Designing a minibinder against a MoaF-like domain-containing protein

Target sequence: MTAALPGFAGRTYLFEVDNGAAFRNSYSADGTRLRWEGLGESAGQYEDVPLHTAAIAPGIWFISWTERSGITVSHVMDLNSLTVKVFWTWEGETGRVGELHTGTLTPA

Starting binder sequence: SAAERLRRRIQARFIGIARGAPNMSDAEFDRNMRKLERLLERGERMEGVDPAEVEKTWRDVRALKRLHERRRAQ

Modelled complex:
């Protein structure tokens, strides 16, 4: 069970979020790292980050990471339906801001 | 709709700048922020754009500029 790689390991997906943001997310061969690359309005931005992951159910993963910016991102990623729930946080004017979004994945 | 497209551009531009800011030069940050601010100004004038969303984004812009200034001071 835990000897098998997660289903996203070694794969690249195009993520499209309901707020218009789009990213190319490439997962390392062992599934422990993500390189995200902004597309469209986010073009030119990228970062390689270590991941915190947990299996929720067959094909469904909780994935979370922090970025140099101080933004945190958490996904519930469903590889069966190619959908994701995204929770982002960042520093707002009066404290931390958090937003929940939905998105889709397209194998690339 | 034009209003929905503008709202999405504003949101996508903000998150892109926020995530990428630590890797931007001051000039890059300023250019990207000016583009976002122009979109917000358009949103203030456009029918169908929620004024509360625009105001919230202006607050996020102020916070992001403050954070960027703190990074430069370190």
């Amino acid at each position: 069970m835990t000897a098998a790689l997660p289903g996203f390991a070694g794969r690249t997906y195009l993520f499209e979020v309901d707020n218009g943001a789009a990213f190319r997310n490439s997962y390392s061969a062992d599934g422990t790292r993500l390189r995200w690359e902004g597309l469209g309005e986010s073009a030119g931005q990228y970062e390689d980050v270590p991941l915190h992951t947990a299996a929720i159910a067959p094909g469904i993963w909780f994935i979370s990471w922090t970025e140099r910016s101080g933004i945190t991102v958490s996904h519930v990623m469903d590889l069966n339906s190619l959908t994701v729930k995204v929770f982002w946080t960042w520093e707002g004017e009066t404290g931390r801001v958090g937003e929940l979004h939905t998105g889709t994945l397209t194998p690339a | 709709s034009a209003a929905e497209r503008l709202r999405r551009r504003i949101q996508a531009r903000f998150i892109g700048i926020a995530r990428g800011a630590p890797n931007m030069s001051d000039a890059e940050f300023d250019r990207n922020m000016r583009k976002l601010e122009r979109l917000l100004e358009r949103g203030e004038r456009m029918e169908g754009v929620d004024p509360a969303e625009v105001e919230k984004t202006w607050r996020d812009v102020r916070a992001l500029k403050r954070l960027h200034e703190r990074r430069r001071a370190q």

Every structure and binding outcome described here is a computational prediction, and none has been measured.

1. Problem: Could R19F with G20A, both in the binder's first helix, strengthen binding? Solution: No, predicted binding falls sharply, so the starting design remains the running best. Binder Arg19 lies against target Phe23, Trp36 and Ile71 and forms a salt bridge with Glu67. Phenylalanine reaches target Val73 and Trp88 but gives up Phe23 and the bridge, while the new alanine rests on target Gln45. Binder Asp60 also loses its hold on target Trp90. The site may need a charged tip as well as a nonpolar stem.

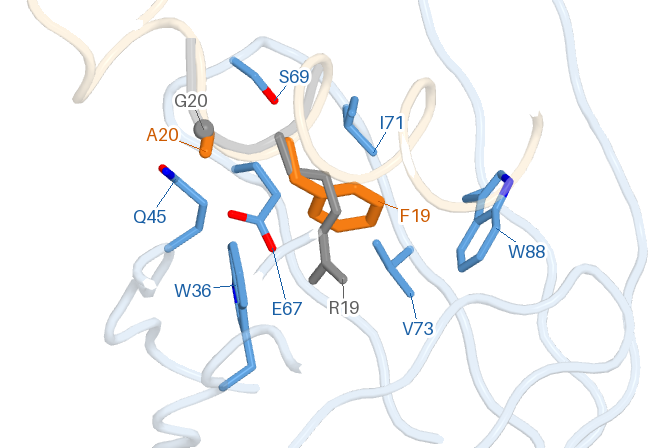
R19F and G20A near target Trp36, Gln45 and Glu67, with old side chains gray, new ones orange and target residues blue. Only one of the repeated predictions is pictured each time, with dashes for its possible hydrogen bonds; the text goes by what most predictions agree on, which may be fewer bonds.

2. Problem: Which way does binding move with R19L and R66N? Solution: Downward, in the prediction, and the candidate is dropped. Leucine keeps the nonpolar contacts with target Phe23, Trp36 and Ile71 but cannot pair with the charge of Glu67. In the third helix, binder Asn66 loses arginine's salt bridge to target Glu93. Either missing charge could explain the decline.

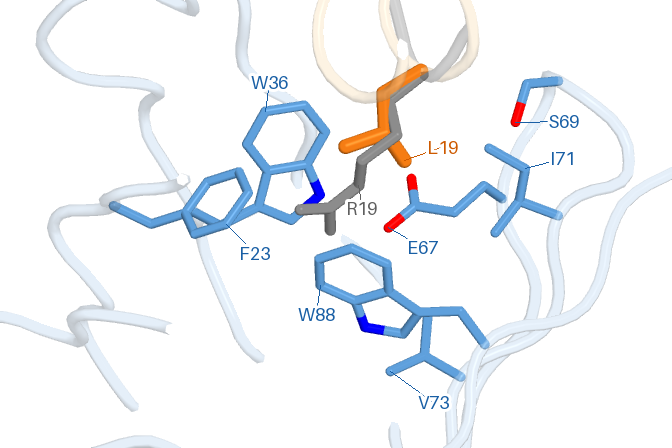
R19L among target Phe23, Trp36, Glu67 and Ile71.

3. Problem: How are R13K and R71H expected to compare with the running best? Solution: Predicted binding is comparable, and neither is kept. In the first helix, binder Lys13 still touches target Glu41, though without arginine's salt bridge. Binder His71 loses a hydrogen bond to the target's Ser69 backbone, while binder Asn23 gains one to the Tyr46 backbone. The lost bonds appear dispensable or compensated.

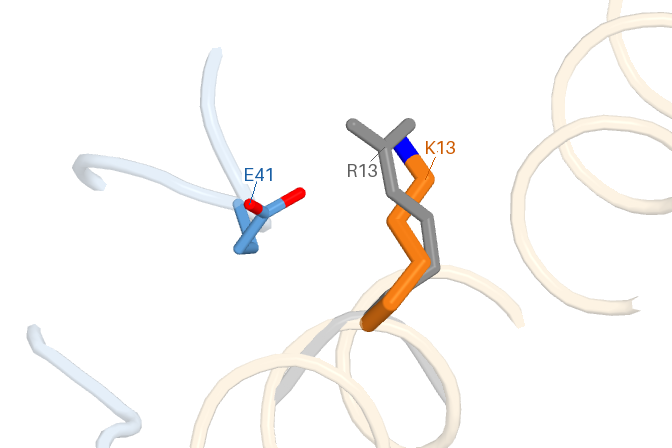
R13K beside target Glu41.

4. Problem: If I introduce R8A and R62Q, does binding go down? Solution: Yes, it is predicted to drop steeply, so both are discarded. Binder Arg8 hydrogen-bonds to the target's Asp18 backbone and lies along Asn19 and Gly20, which the short alanine only grazes. Binder Gln62 loses a salt bridge to target Glu93. The binder's Ile15 contact and Asp60 hydrogen bond with target Trp90 disappear too, suggesting a wider loosening.

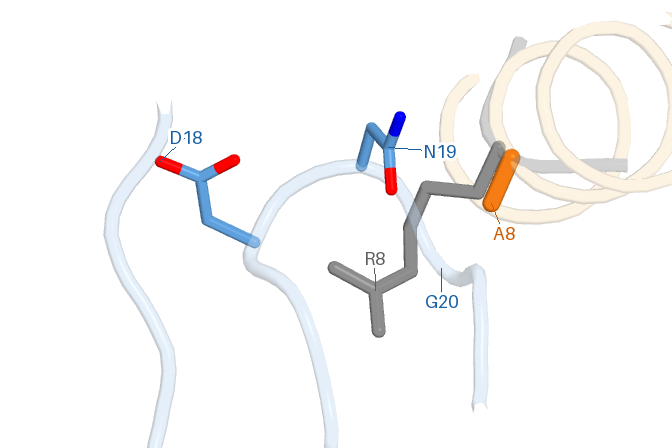
R8A next to target Asp18, Asn19 and Gly20.

5. Problem: Could I15L with A18E, in the first helix, improve binding? Solution: No, modelled binding is much weaker, and the running best stands. Binder Ile15 sits against target Trp88 and Trp90, whereas leucine trades Trp90 for Phe23. Glutamate replaces a scarcely engaged alanine and presses a charge against target Ile71 and Trp90. Binder Asp60 leaves Trp90, and Arg8 loses its hydrogen bond. Altered shape or the charge may upset this nonpolar patch.

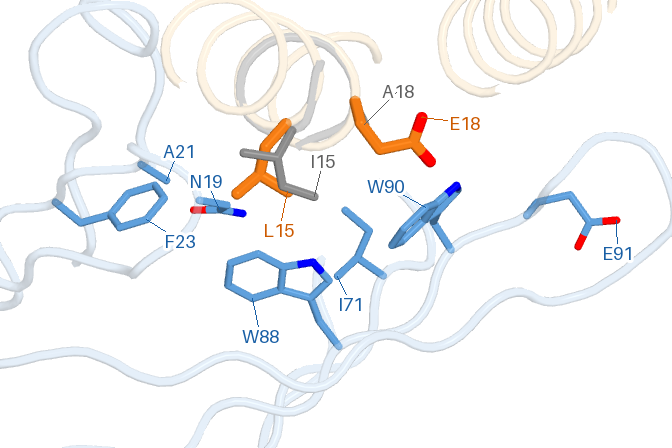
I15L and A18E near target Phe23, Ile71, Trp88 and Trp90.

6. Problem: In which direction do A18K and A63K shift binding? Solution: Downward, by prediction, so neither carries forward. Binder Lys18 reaches target Trp90. In the third helix, Lys63 keeps alanine's contact with target Glu93 and hydrogen-bonds to the Gly92 backbone, and binder Arg13 gains a bond to the Glu41 backbone. However, binder Phe14 loses target Trp90, Gln11 loses Asn19, and Ala12 loses Gly20. The longer side chains may displace existing contacts.

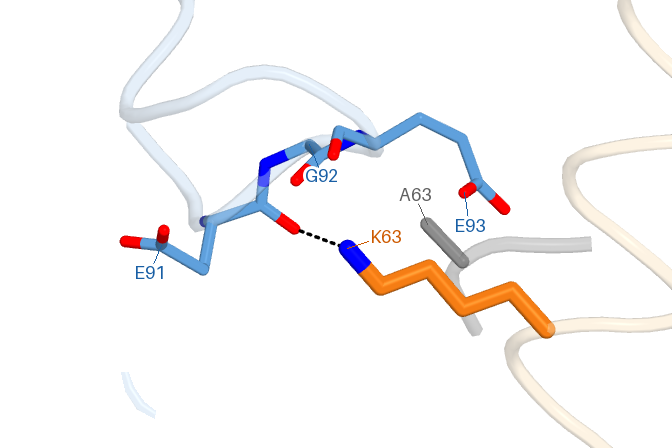
A63K beside target Glu91, Gly92 and Glu93.

7. Problem: What is the expected outcome of M46F with R66A? Solution: Modelled binding is comparable, and the running best stays. Binder position 46, in a loop, makes no lasting target contact with either side chain. Alanine at 66 removes a salt bridge to target Glu93, perhaps cheaply because binder Arg62 also pairs with it. This points to R19L as the likelier cause of the decline in candidate 2.

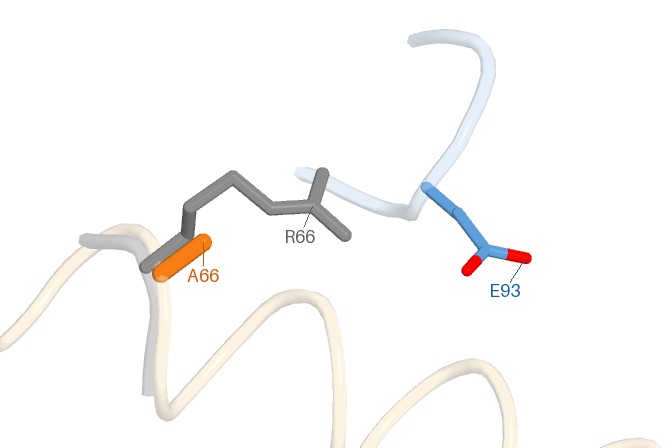
R66A near target Glu93.

8. Problem: If I make R8Y and R19A, does binding fall? Solution: Yes, it is computed to fall, and the pair is set aside. Binder Tyr8 still covers target Asn19 and Gly20 but lacks the hydrogen bond to the Asp18 backbone. Binder Ala19 touches only target Trp36, abandoning Phe23, Ile71 and the Glu67 salt bridge. Once more, a decline accompanies the loss of that bridge.

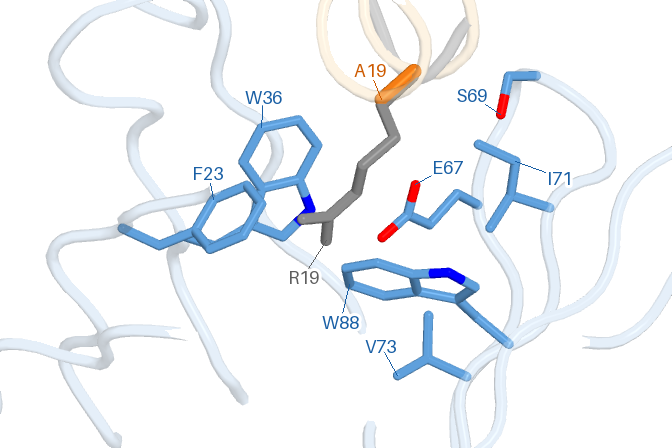
R19A facing target Phe23, Trp36, Glu67 and Ile71.

9. Problem: Could R8Y together with Q11L boost binding? Solution: No, predicted binding is far weaker, so neither is adopted. Tyrosine again keeps contact with target Asn19 and Gly20 without arginine's hydrogen bond. One helical turn along, binder Leu11 touches target Asn19 as glutamine does, and binder Asp60 loses its hydrogen bond to target Trp90. Two largely nonpolar side chains may suit this polar loop poorly.

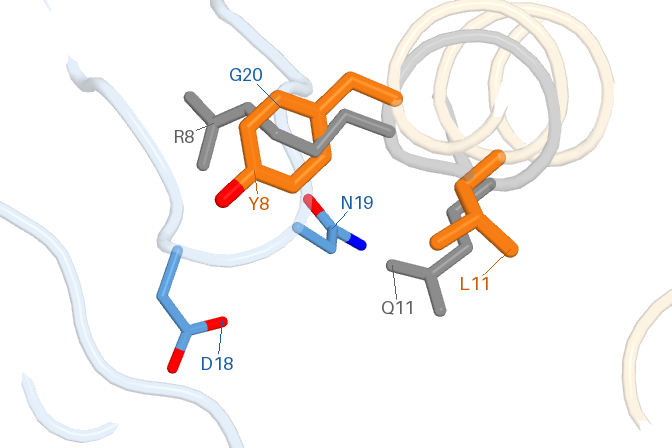
R8Y and Q11L against target Asp18, Asn19 and Gly20.

10. Problem: Which way does binding go with R8F and K56L? Solution: No clear change is predicted, and the running best holds. Binder Phe8 lies on target Asn19 and Gly20 without bonding to Asp18, and Leu56, in the third helix, gives up a salt bridge to target Glu99. Binder Ala12 loses target Gly20, and Ile15 loses Trp90. Neither polar bond seems essential, although the contacts do not explain why phenylalanine fares better here than tyrosine does with its partner mutations.

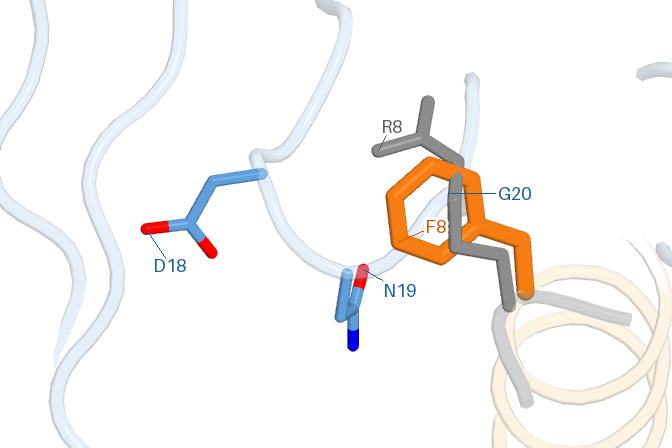
R8F alongside target Asp18, Asn19 and Gly20.

11. Problem: How should K56S with D60W compare with the running best? Solution: Binding is expected to be impaired, so the candidate is dropped. Serine loses the bridge to target Glu99, a loss tolerated in candidate 10. Binder Trp60 touches target Trp90 but lacks aspartate's hydrogen bond to it, while binder Ala12 and Ile15 again lose target Gly20 and Trp90, respectively. Bulk without a polar bond at position 60 is a plausible cause.

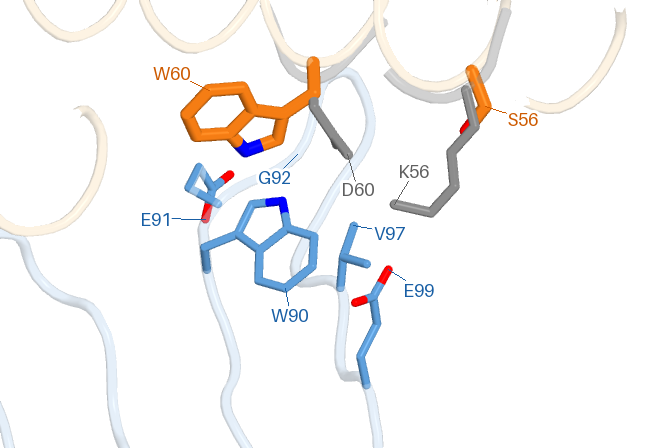
D60W and K56S near target Trp90, Val97 and Glu99.

12. Problem: If I introduce G16D and R71L, does binding go down? Solution: Yes, the predicted drop is large, and both are discarded. Binder Gly16 only brushes target Ser42 and Gln45, whereas aspartate presses on Ser42, next to the acidic Glu41. Binder Leu71 loses the Ser69 backbone bond, as histidine does harmlessly in candidate 3. Binder Arg8 loses target Asp18 and Gly20, and Ala12 loses Glu41, so crowding or repulsion at position 16 may shift the first helix.

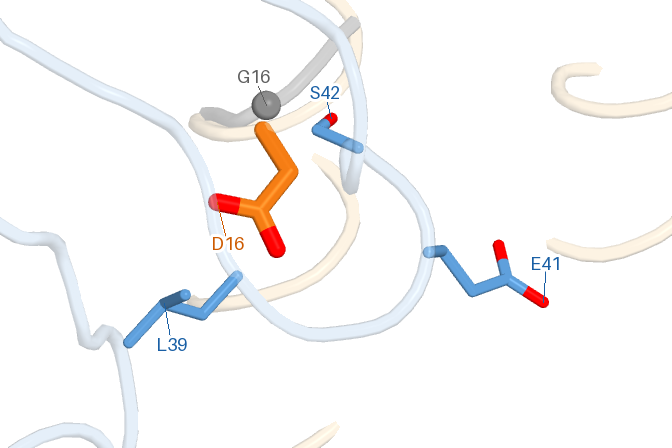
G16D beside target Leu39, Glu41 and Ser42.

13. Problem: Could E4D with R13L strengthen binding? Solution: Yes, predicted binding improves, and this candidate becomes the running best. Binder position 4 has no stable target contact before or after. Leu13 gives up arginine's salt bridge and hardly reaches target Glu41, but binder Lys35, in the second helix, now pairs with that glutamate. Binder Ala12 loses target Gly20. The new bridge may be better placed, though neither mutation can be credited alone.

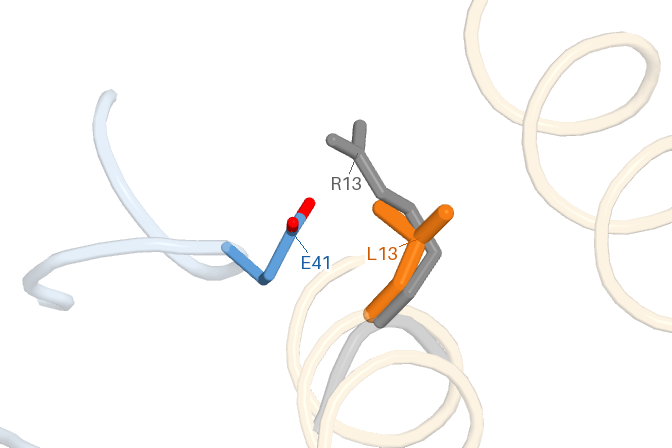
R13L near target Glu41.

14. Problem: In which direction do L13K and R19K move binding from the new running best? Solution: Predicted binding stays about level, so Leu13 and Arg19 remain. Binder Lys13 touches target Glu41, the Lys35 bridge disappears, and binder Ala12 regains target Gly20. Lys19 preserves the contacts with target Phe23, Trp36 and Ile71 and the Glu67 salt bridge. Unlike phenylalanine, leucine and alanine, it shares arginine's long stem and positive tip, which probably explains why it is tolerated.

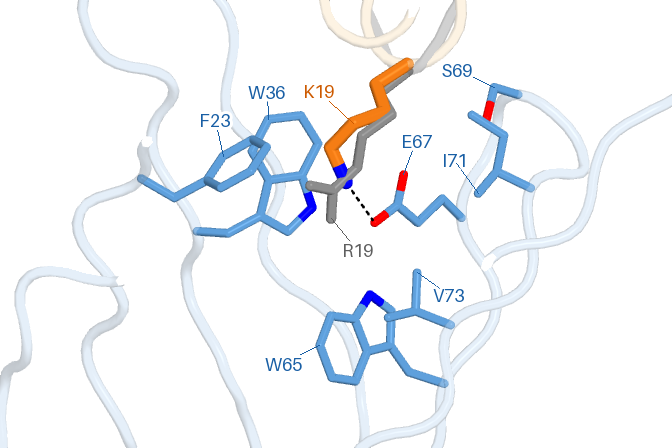
R19K among target Phe23, Trp36, Glu67 and Ile71.

15. Problem: What outcome is expected from W58R and D60Y, both in the third helix? Solution: Computed binding is comparable, and neither is retained. Binder position 58 does not engage the target in either form. Tyr60 rests on target Trp90 and Val97 and hydrogen-bonds to Glu99 instead of Trp90, while binder Ala63 loses target Glu93. The tyrosine hydroxyl may supply the polar anchor that tryptophan lacks in candidate 11.

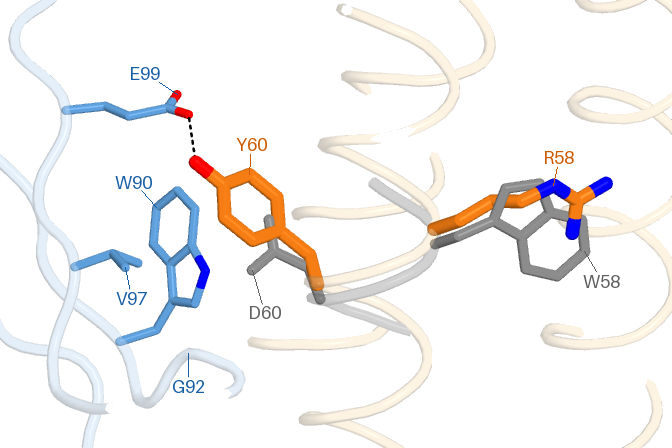
D60Y and W58R, with target Trp90, Val97 and Glu99.

16. Problem: If I pair I17T with D60Y, does binding drop? Solution: No, it is predicted to hold steady, leaving the running best unchanged. Neither isoleucine nor threonine at binder position 17 holds a target contact. Tyr60 again lies on target Trp90 and bonds to Glu99, while binder Arg8 loses target Asn19. With two different partner mutations, tyrosine looks like an even trade for aspartate.

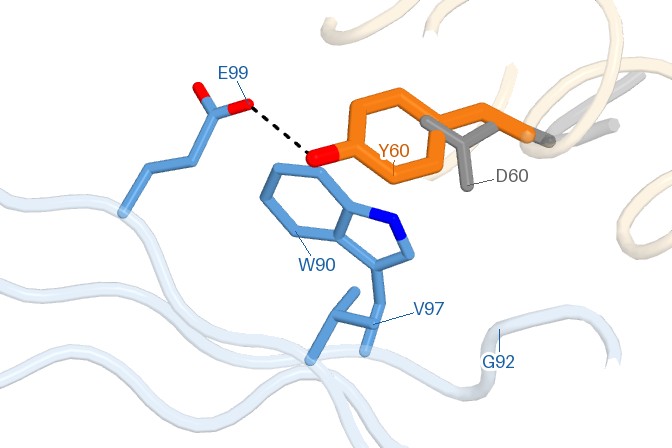
D60Y near target Trp90 and Glu99.

17. Problem: Could F14W with T57V boost binding? Solution: Yes, it is predicted to, and both join Asp4 and Leu13 in the running best. Binder position 14, in the first helix, touches target Trp90 before and after, and the larger ring may cover it more fully. Position 57 makes no steady target contact, so any benefit from valine would probably come from within the binder. A salt bridge from binder Arg70 to target Glu91 is lost, and the contacts alone do not establish the cause of the gain.

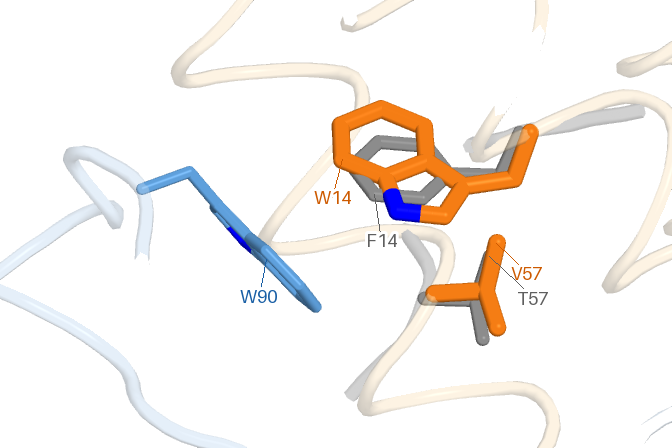
F14W and T57V, with target Trp90.

18. Problem: Which way does binding move with W14F and R59N? Solution: Sharply downward, in the prediction, so Trp14 and Arg59 stay. The restored binder Phe14 still touches target Trp90. In the third helix, Arg59 lies against target Glu93, which the shorter, neutral asparagine scarcely reaches. The result fits a preference for tryptophan at 14, but the loss of arginine may contribute as well.

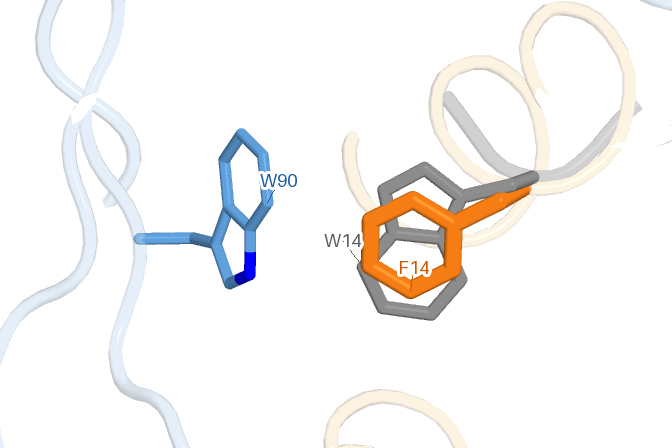
W14F beside target Trp90.

The best design overall is candidate 17, which carries E4D, R13L, F14W and T57V. It is predicted to bind far better than the starting design, with a confidently modelled interface.

Final binder sequence: SAADRLRRRIQALWIGIARGAPNMSDAEFDRNMRKLERLLERGERMEGVDPAEVEKVWRDVRALKRLHERRRAQ

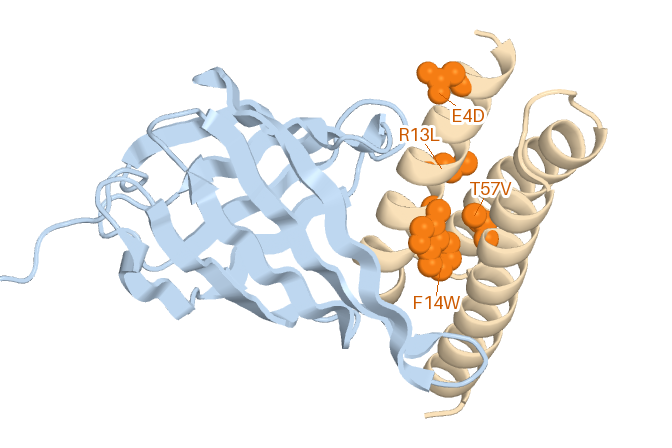
The final complex, with the target pale blue, the binder pale orange and side chains that differ from the start shown as orange spheres.

The predictions suggest that this target wants nonpolar contact with its aromatic residues, bordered by positive charges. Because mutations come in pairs, each preference is an inference. At binder position 19, the predictions favor arginine or lysine, spanning target Phe23, Trp36 and Ile71 to reach Glu67. Around target Trp88 and Trp90, they favor tryptophan at 14, isoleucine at 15, and a hydrogen-bonding aspartate or tyrosine at 60.

Along target Asn19 and Gly20, the predictions favor arginine or phenylalanine at binder position 8, with glutamine at 11. In the best model, binder Arg9 and Lys35 pair with target Glu41, and Arg59 and Arg62 meet Glu93. The polar bonds from binder positions 13, 56, 66 and 71 appear more expendable.

The changes to avoid, on these predictions, are an uncharged residue at binder position 19, long charged side chains at 18, aspartate at 16, tryptophan at 60, and combinations that loosen the binder's hold on target Trp90 through Asp60 without a replacement bond.